# Reading a minibinder's interface with Rho GTPase-activating protein 25

An arginine on a surface loop is the landmark of this site on the Rho-GAP domain of human Rho GTPase-activating protein 25. Its long side chain offers both a charged tip and a stalk to pack against. Beyond it lie a helix bearing threonine and valines, a proline-centred hydrophobic patch and an acidic loop.

Target sequence: QRLDETVAYEQKFGPHLVPILVEKCAEFILEHGRNEEGIFRLPGQDNLVKQLRDAFDAGERPSFDRDTDVHTVASLLKLYLRDLPEPVVPWSQYEGFLLCGQLTNADEAKAQQELMKQLSILPRDNYSLLSYICRFLHEIQLNCAVNKMSVDNLATVIGVNLIRSKVEDPAVIMRGTPQIQRVMTMMIRDHEVLF

Starting minibinder, 85 residues: MKERVEELIKRLEDIYESFKRRVEREIEKNPEDEEFVDKLGNALYLAKYLLDVGKAKLRRMLATGDLRYEREGKKFIRALERVAQ

Structure prediction before any mutation:
């Protein structure tokens, strides 16, 4: 299901700006996972991730309790973002976002200016979700001394789920990944200015 | 065609799983070296991404009868091998 369809459908449950699955995962991780070593890097339990995904897809609203594995919840969030029919950064803006990443080494001010332009072009639901994720990841990296997830690590493990090439070629993927990390790092670090 | 596509997928999975085990052992040896752990973690994630994209593409090629599966599979295998070095 497309992002805009999910957000529109879920309005009947309240004024949700992002998918309920995303809100539930992020809130649980902030409450129980801030200090979890390797959060987002370490895998969850695949069978439970699948069960939870199926429950959300069926319209159920499963709850997480304090015995729920935070790595499973993090894996569920990543799976949701990757499985979107079109990524949060639309395919038409893939090259624009990568250009922003490329510019960070040479001219950070220019990179920020171009990134703000790219963000202004995003459809509203995509903008809202990207902003939410970046603020959430910023909160997680504040505890990096304990959880060992630097902003660069978080940018890599989440960024490839948000910014994907439509071209399924390994050379394209390998060339793009460093630029995805750079632009995602800027968005997490500077989210208050950029959004 | 089906058997060969499945062999290519299995090959990708084997390369990834072997690399994952090696990364886990290397991190256990030096868990305190944060820069090293970060580099290996990022490489493992890139390998997982290549695996997932490669498997999905090959399955789609099988479903549509796209005869270029051998060439495309080999591209992903080579890329995954390079990341795993």
């Amino acid at each position: 299901q497309r992002l805009d369809e999910t957000v529109a459908y879920e309005q009947k449950f309240g004024p949700h700006l992002v998918p309920i699955l995303v809100e539930k995962c992020a809130e649980f991780i902030l409450e129980h996972g801030r200090n979890e070593e390797g959060i987002f890097r370490l895998p969850g339990q695949d069978n439970l991730v699948k069960q939870l995904r199926d429950a959300f897809d069926a319209g159920e609203r499963p709850s997480f309790d304090r015995d729920t594995d935070v790595h499973t919840v993090a894996s569920l969030l990543k799976l949701y973002l990757r499985d979107l029919p079109e990524p949060v950064v639309p395919w038409s803006q893939y090259e624009g976002f990568l250009l922003c990443g490329q510019l960070t080494n040479a001219d950070e001010a220019k990179a920020q200016q171009e990134l703000m332009k790219q963000l202004s072009i995003l459809p509203r639901d995509n903008y809202s979700l990207l902003s939410y994720i970046c603020r959430f990841l910023h909160e997680i990296q504040l505890n990096c001394a304990v959880n060992k997830m630097s902003v660069d690590n978080l940018a890599t493990v989440i960024g490839v789920n948000l910014i994907r090439s439509k071209v399924e070629d390994p050379a394209v993927i390998m060339r793009g990944t460093p630029q995805i990390q750079r632009v995602m790092t800027m968005m997490i670090r500077d989210h208050e200015v950029l959004f | 065609m089906k058997e060969r596509v499945e062999e290519l997928i299995k090959r990708l999975e084997d390369i990834y799983e072997s690399f994952k085990r090696r990364v886990e052992r290397e991190i256990e040896k030096n868990p305190e070296d944060e820069e090293f752990v970060d580099k290996l973690g990022n490489a493992l994630y890139l390998a997982k991404y290549l695996l997932d994209v490669g498997k999905a593409k090959l399955r789609r090629m099988l479903a549509t009868g796209d005869l270029r599966y051998e060439r495309e599979g080999k591209k992903f295998i080579r890329a995954l091998e390079r990341v795993a070095q």

Every structure, gain, loss and neutral result described here was computed rather than measured. Each mutant was made from the best design so far, called the template, and compared with it.

## The faces of binder helices 2 and 3

With Gly41→Asp + Val53→Asn, predicted affinity fell sharply. Binder Asp41 formed a salt bridge with target Arg41, while Asn53 exchanged valine's packing against target Glu168 and Ile173 for a hydrogen bond to target Arg82. The new polar pairings may not have repaid the lost nonpolar cover, though neither change was tested alone.

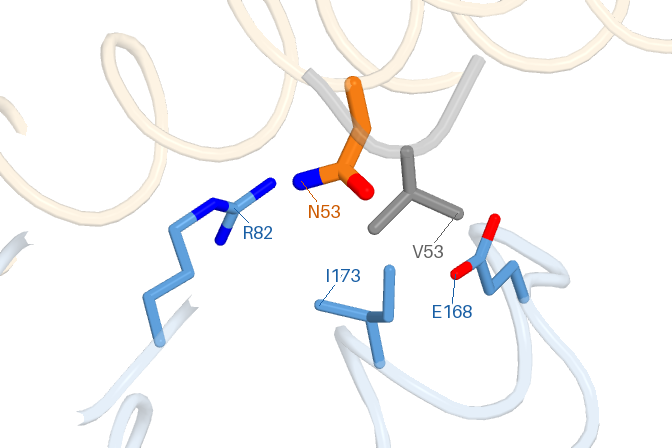
Val53→Asn, with the old side chain in gray, the new one in orange, and target Arg82, Glu168 and Ile173 in blue. The close-ups each come from a single predicted structure, whose polar contacts are dashed; the text counts only contacts that most of the models share.

When Ser18→Asp + Ala79→Ser was introduced, modelled binding stayed about the same. Binder position 18 had no lasting contact in either form, and Ser79 rested on target Pro170 as alanine had. Serine was presumably small enough to occupy the same space.

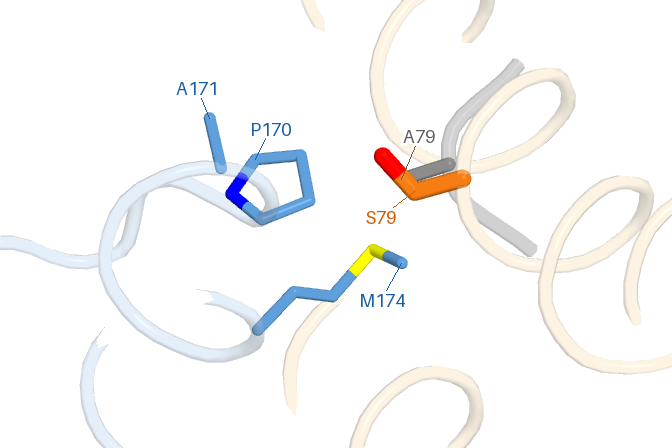
Ala79→Ser beside target Pro170, Ala171 and Met174.

Once Glu34→Tyr + Asp38→Tyr + Asn42→Leu + Tyr45→Met was in place, the design became a weaker predicted binder. The new tyrosines found packing partners, but binder position 34 lost its salt bridge to target Lys148. Met45 still met target Val157, yet lacked tyrosine's hydrogen bond to that residue's backbone and its reach to Lys78 and Val160. Extra nonpolar surface apparently did not compensate.

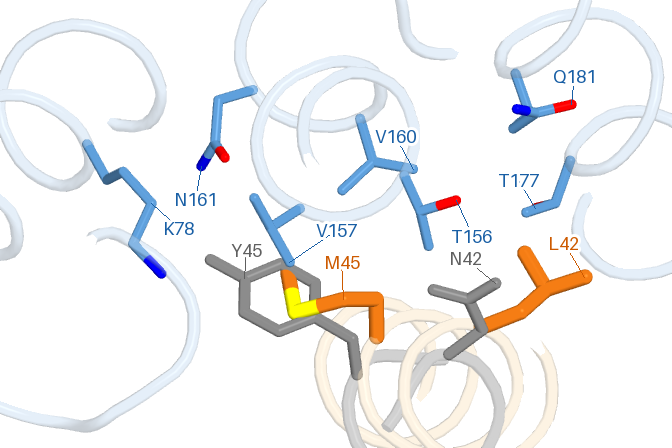
Tyr45→Met + Asn42→Leu among target residues including Lys78, Thr156, Val157 and Val160.

For Leu50→Ala + Asp52→Tyr + Lys57→His, the computed verdict was severe impairment. In the template, Leu50 lay against target Pro170, Ile173 and Met174, Asp52 paired with target Arg82, and Lys57 hydrogen-bonded to the backbone of target Glu168. The mutant could not be placed reliably on the target, so which of these mattered remained unknown.

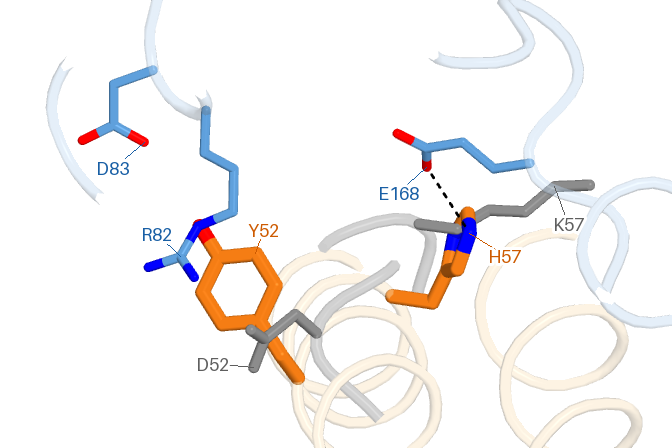
Lys57→His + Asp52→Tyr with target Arg82, Asp83 and Glu168.

Lys75→Arg + Ala79→Ser slightly hindered predicted binding. Binder Arg75 preserved the salt bridge to target Asp169 and the packing on Pro170, while Ser79 leaned on target Met174 instead of Pro170. Distant losses, including the hydrogen bond from binder Asp38 to target Asn153, did not clearly explain the dip.

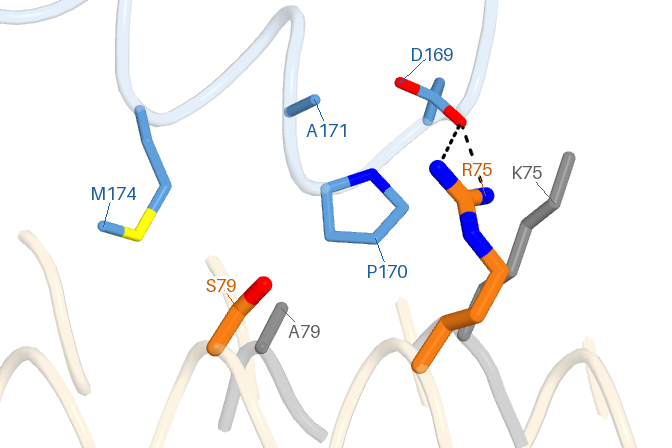
Lys75→Arg + Ala79→Ser near target Asp169, Pro170 and Met174.

With Tyr49→Phe + Leu50→Ile + Ala79→Ser, expected affinity decreased. Binder Phe49 kept tyrosine's packing partners and Ser79 stayed on target Pro170, but Ile50 reached only target Met174, letting go of Pro170 and Ile173. Isoleucine branches closer to the backbone than leucine, which may have suited this patch less well.

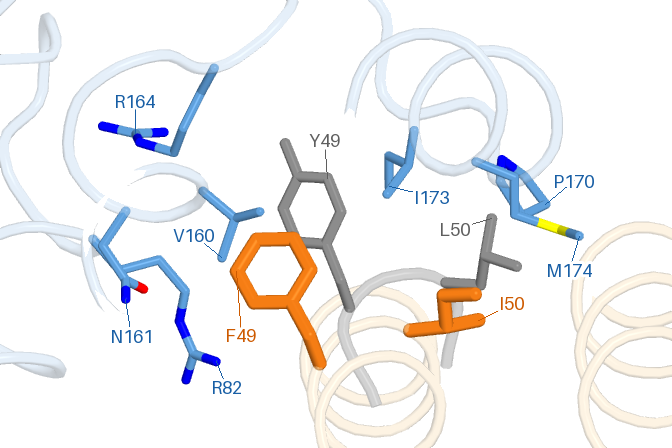
Tyr49→Phe + Leu50→Ile with target residues including Arg82, Pro170, Ile173 and Met174.

## Around the target's arginine loop

When Gly41→Leu + Leu46→Asn + Lys48→His + Ala79→Ser was introduced, modelled binding improved, and this mutant became the template. Binder Leu41 lay against target Arg41, which glycine had only grazed, and binder Asp38 and Asn42 gained a salt bridge and a hydrogen bond to the same arginine. Asn46 loosened its contact with target Thr177, His48 had no stable partner, and Ser79 remained on target Pro170. Engaging the arginine's stalk and tip together plausibly helped, although no change was isolated.

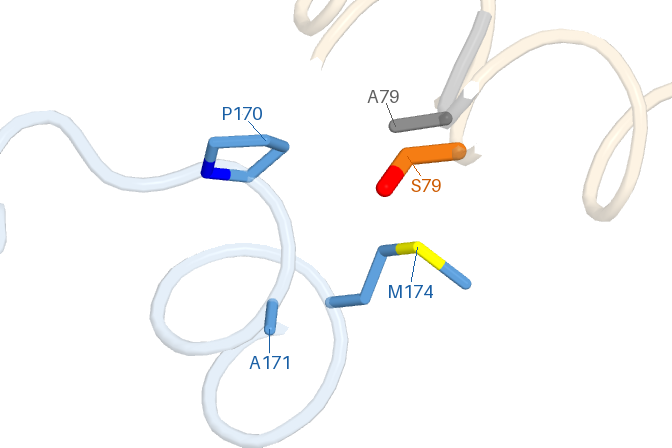
Ala79→Ser with target Pro170, Ala171 and Met174.

Once Asp38→His + Asn46→Thr + Phe76→Thr was made, the design became a far weaker predicted binder. The changes removed the carboxylate that had engaged target Arg41 and Asn153, along with the ring that had covered target Pro170. Either loss could have mattered, but no trustworthy arrangement of the complex emerged to show it.

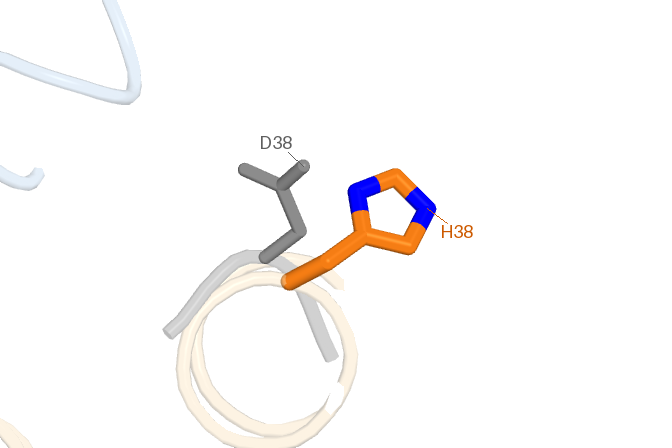
Asp38→His, with the old binder laid onto the new pose and no target residue close enough to draw.

## Along the target's threonine and valine helix

For Asn42→Tyr + Tyr45→Thr + Val83→Ile, the computed verdict was improvement, and all three changes were carried forward. Binder Tyr42 gave up asparagine's hydrogen bonds to target Arg41 and Asn153, kept Thr156, reached Pro178 and bonded to Thr177. Thr45 traded tyrosine's hydrogen bonds for packing on target Thr156 and Val160, while Ile83 stayed on target Met174. The binder shifted, bringing its Leu41 onto target Asn153 and Val157. Moving the large ring one helical turn may have allowed a better seating.

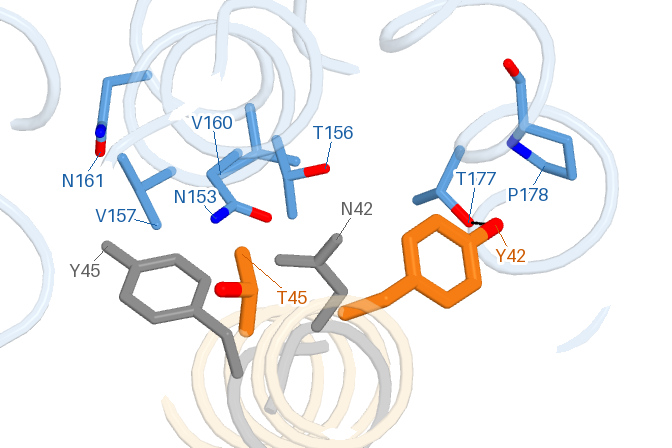
Tyr45→Thr + Asn42→Tyr with target residues including Thr156, Val160, Thr177 and Pro178.

With Tyr42→Asn + Thr45→Tyr + Lys57→Leu, predicted affinity dropped steeply. Binder Tyr45 bonded to target Lys78 and the backbone of the arginine loop, but the binder moved and Leu41 left target Asn153 and Val157. Leu57 still touched target Glu168 but had no amino group to bond to its backbone, a possibly costly loss.

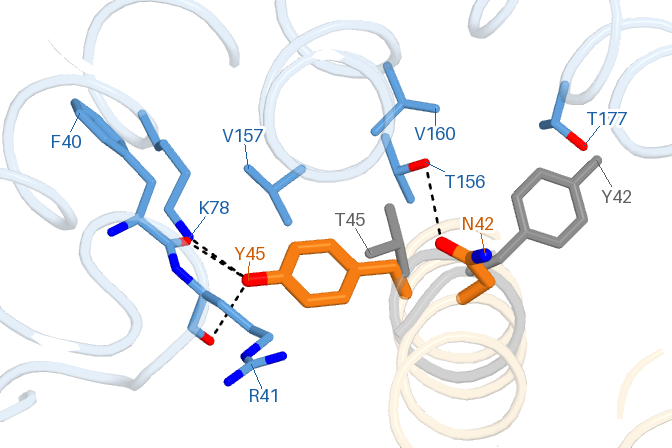
Thr45→Tyr + Tyr42→Asn with target residues including Phe40, Arg41, Lys78 and Thr156.

## The interface margins and the central groove

When Arg21→Lys + Asn46→Leu + Arg82→Lys was introduced into the binder, modelled binding hardly moved. Binder positions 21 and 82 made no persistent contact before or after. Leu46 sat against target Met174 and Thr177 as asparagine had, without the hydrogen bond to Thr177, suggesting that this bond was dispensable.

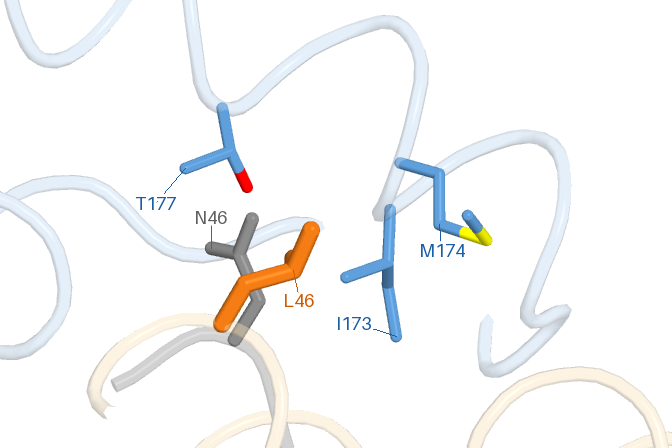
Asn46→Leu beside target Ile173, Met174 and Thr177.

Once Phe19→Tyr + Thr45→Tyr was in place, the design became a weaker binder in the prediction. Tyr45 spread over target Arg41, Asn153, Thr156 and Val157 but gave up Val160, while binder Leu41 lost target Asn153 and Val157. Binder position 19 stayed out of the interface, though its new hydroxyl could have disturbed the fold. The contacts did not settle which change was responsible.

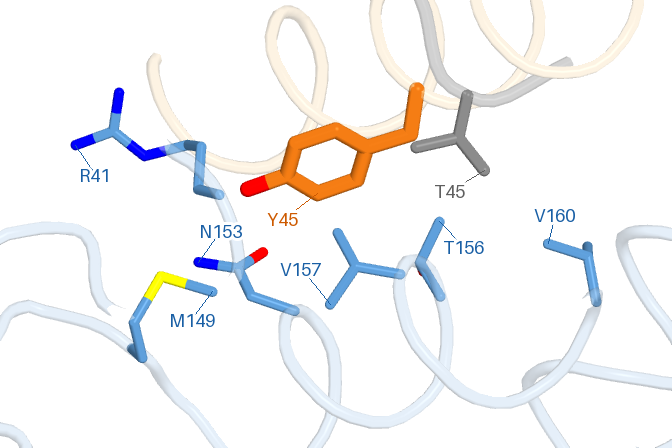
Thr45→Tyr with target residues including Arg41, Asn153, Thr156 and Val157.

Asp38→Asn + Asn46→Leu was predicted to be roughly neutral for binding. In this template Asp38 only brushed target Asn153, so removing its charge probably cost little, and Asn38 was similarly peripheral. Leu46 again preserved the packing against target Met174 and Thr177.

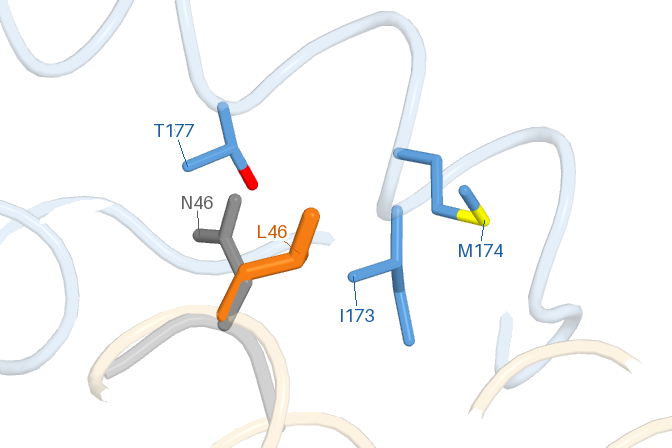
Asn46→Leu with target Ile173, Met174 and Thr177.

For His48→Arg + Ala63→Glu, the computed verdict was a large impairment. Binder His48 had by now acquired a hydrogen bond to target Arg82, whereas Arg48 found no lasting partner, perhaps because the positive charges repelled. Binder Leu50 also lost target Ile173. Position 63 made no stable contact in either form, but an indirect effect of the glutamate could not be excluded.

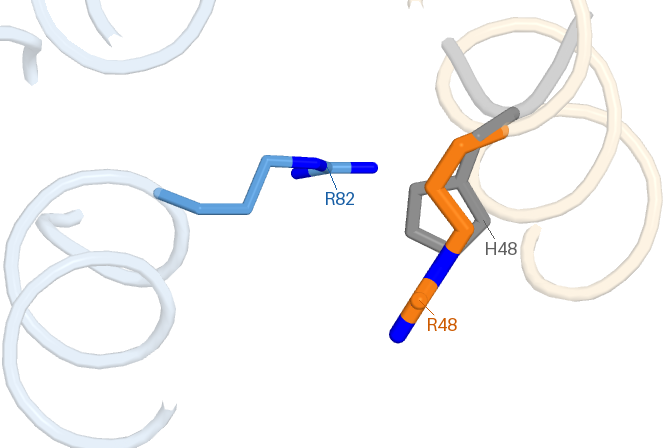
His48→Arg with target Arg82.

With Asp38→Asn + Tyr42→Asn + Thr45→Tyr + Ser79→Ala, expected affinity stayed about level. The binder shifted and Leu41 lost some packing, but Asn38 and Asn42 bonded to target Arg41 and Asn153, Tyr45 bonded to target Lys78 and the Val157 backbone, and Ala79 settled on target Pro170. The same reversions at 42 and 45 had fared far worse alongside Lys57→Leu, which pointed to the lysine's importance without proving it.

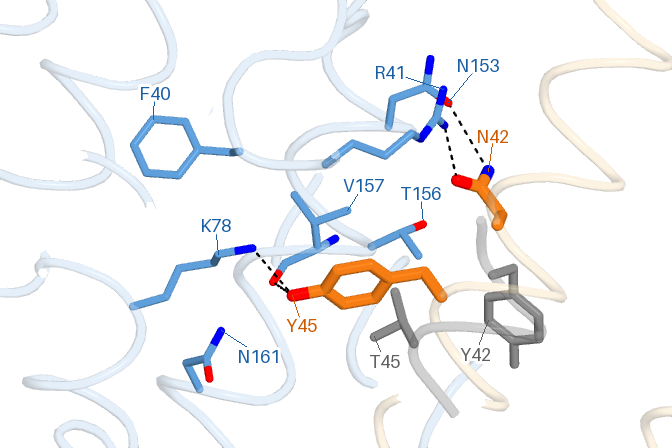
Thr45→Tyr + Tyr42→Asn with target residues including Arg41, Lys78, Asn153 and Val157.

## From the proline patch across the site

When Val37→Glu + Tyr42→Asn + Leu50→Met + Phe76→Tyr was introduced, modelled binding weakened greatly. Binder Met50 kept leucine's partners, Tyr76 added target Ile173 to Pro170, and Glu37 found no regular contact. Asn42 bonded to target Arg41 instead of Thr177, and the binder shifted, taking Leu41 off target Asn153 and Val157. The previous mutant had tolerated similar losses, so the contacts did not explain the size of this fall.

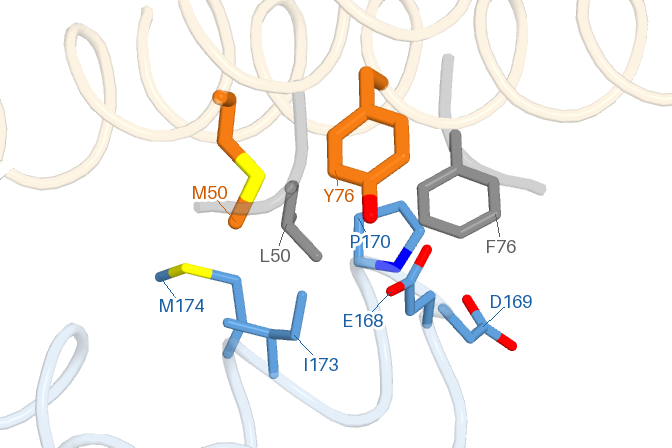
Leu50→Met + Phe76→Tyr with target residues including Pro170, Ile173 and Met174.

Once Thr45→Tyr + Ile83→Val was made, the design became a slightly tighter predicted binder and replaced the template. Tyr45 left threonine's partners to pack on target Arg41 and Val157, bonding to Lys78 and the Val157 backbone. Val83 added target Pro170 and Ala171 to Met174, and as the binder shifted, Tyr42 engaged target Arg41 and Asn153. Since Thr45→Tyr had fared worse beside Phe19→Tyr, the outcome seemed to depend on the accompanying change.

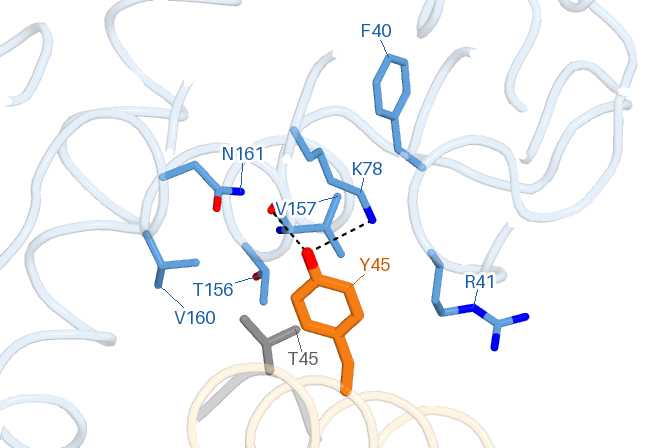
Thr45→Tyr with target residues including Arg41, Lys78 and Val157.

## The whole interface

That last mutant was the best overall, with predicted binding far better than at the start. It carried Gly41→Leu + Asn42→Tyr + Leu46→Asn + Lys48→His + Ala79→Ser.

Final sequence: MKERVEELIKRLEDIYESFKRRVEREIEKNPEDEEFVDKLLYALYNAHYLLDVGKAKLRRMLATGDLRYEREGKKFIRSLERVAQ

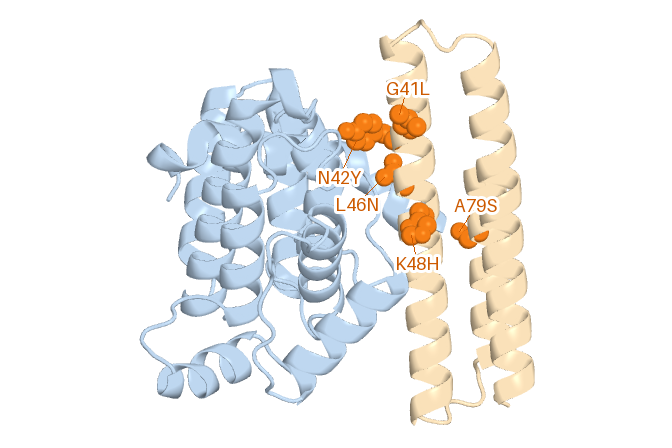
The final complex, with the target in pale blue, the binder in pale orange, and side chains that differ from the start as orange spheres.

Around target Arg41 and the neighbouring helix, the predictions favored bulk combined with hydrogen bonding: leucine at binder position 41 and tyrosines at 42 and 45, with threonine at 45 a close alternative alongside Tyr42 and Ile83. Over target Pro170, Ile173 and Met174, they favored a nonpolar cover of binder Leu50, Phe76 and valine or isoleucine at 83, with a small residue at 79. At target Glu168, they favored keeping binder Val53 for packing and Lys57 and Arg60 for positive charge. Binder position 46 accepted asparagine or leucine.

The predictions disfavored mutants that replaced binder Leu50, Lys57 or Phe76, made position 53 polar, or put aspartate at 41 or arginine at 48. Those changes always came with others, so each remained a suspect rather than a proven cause.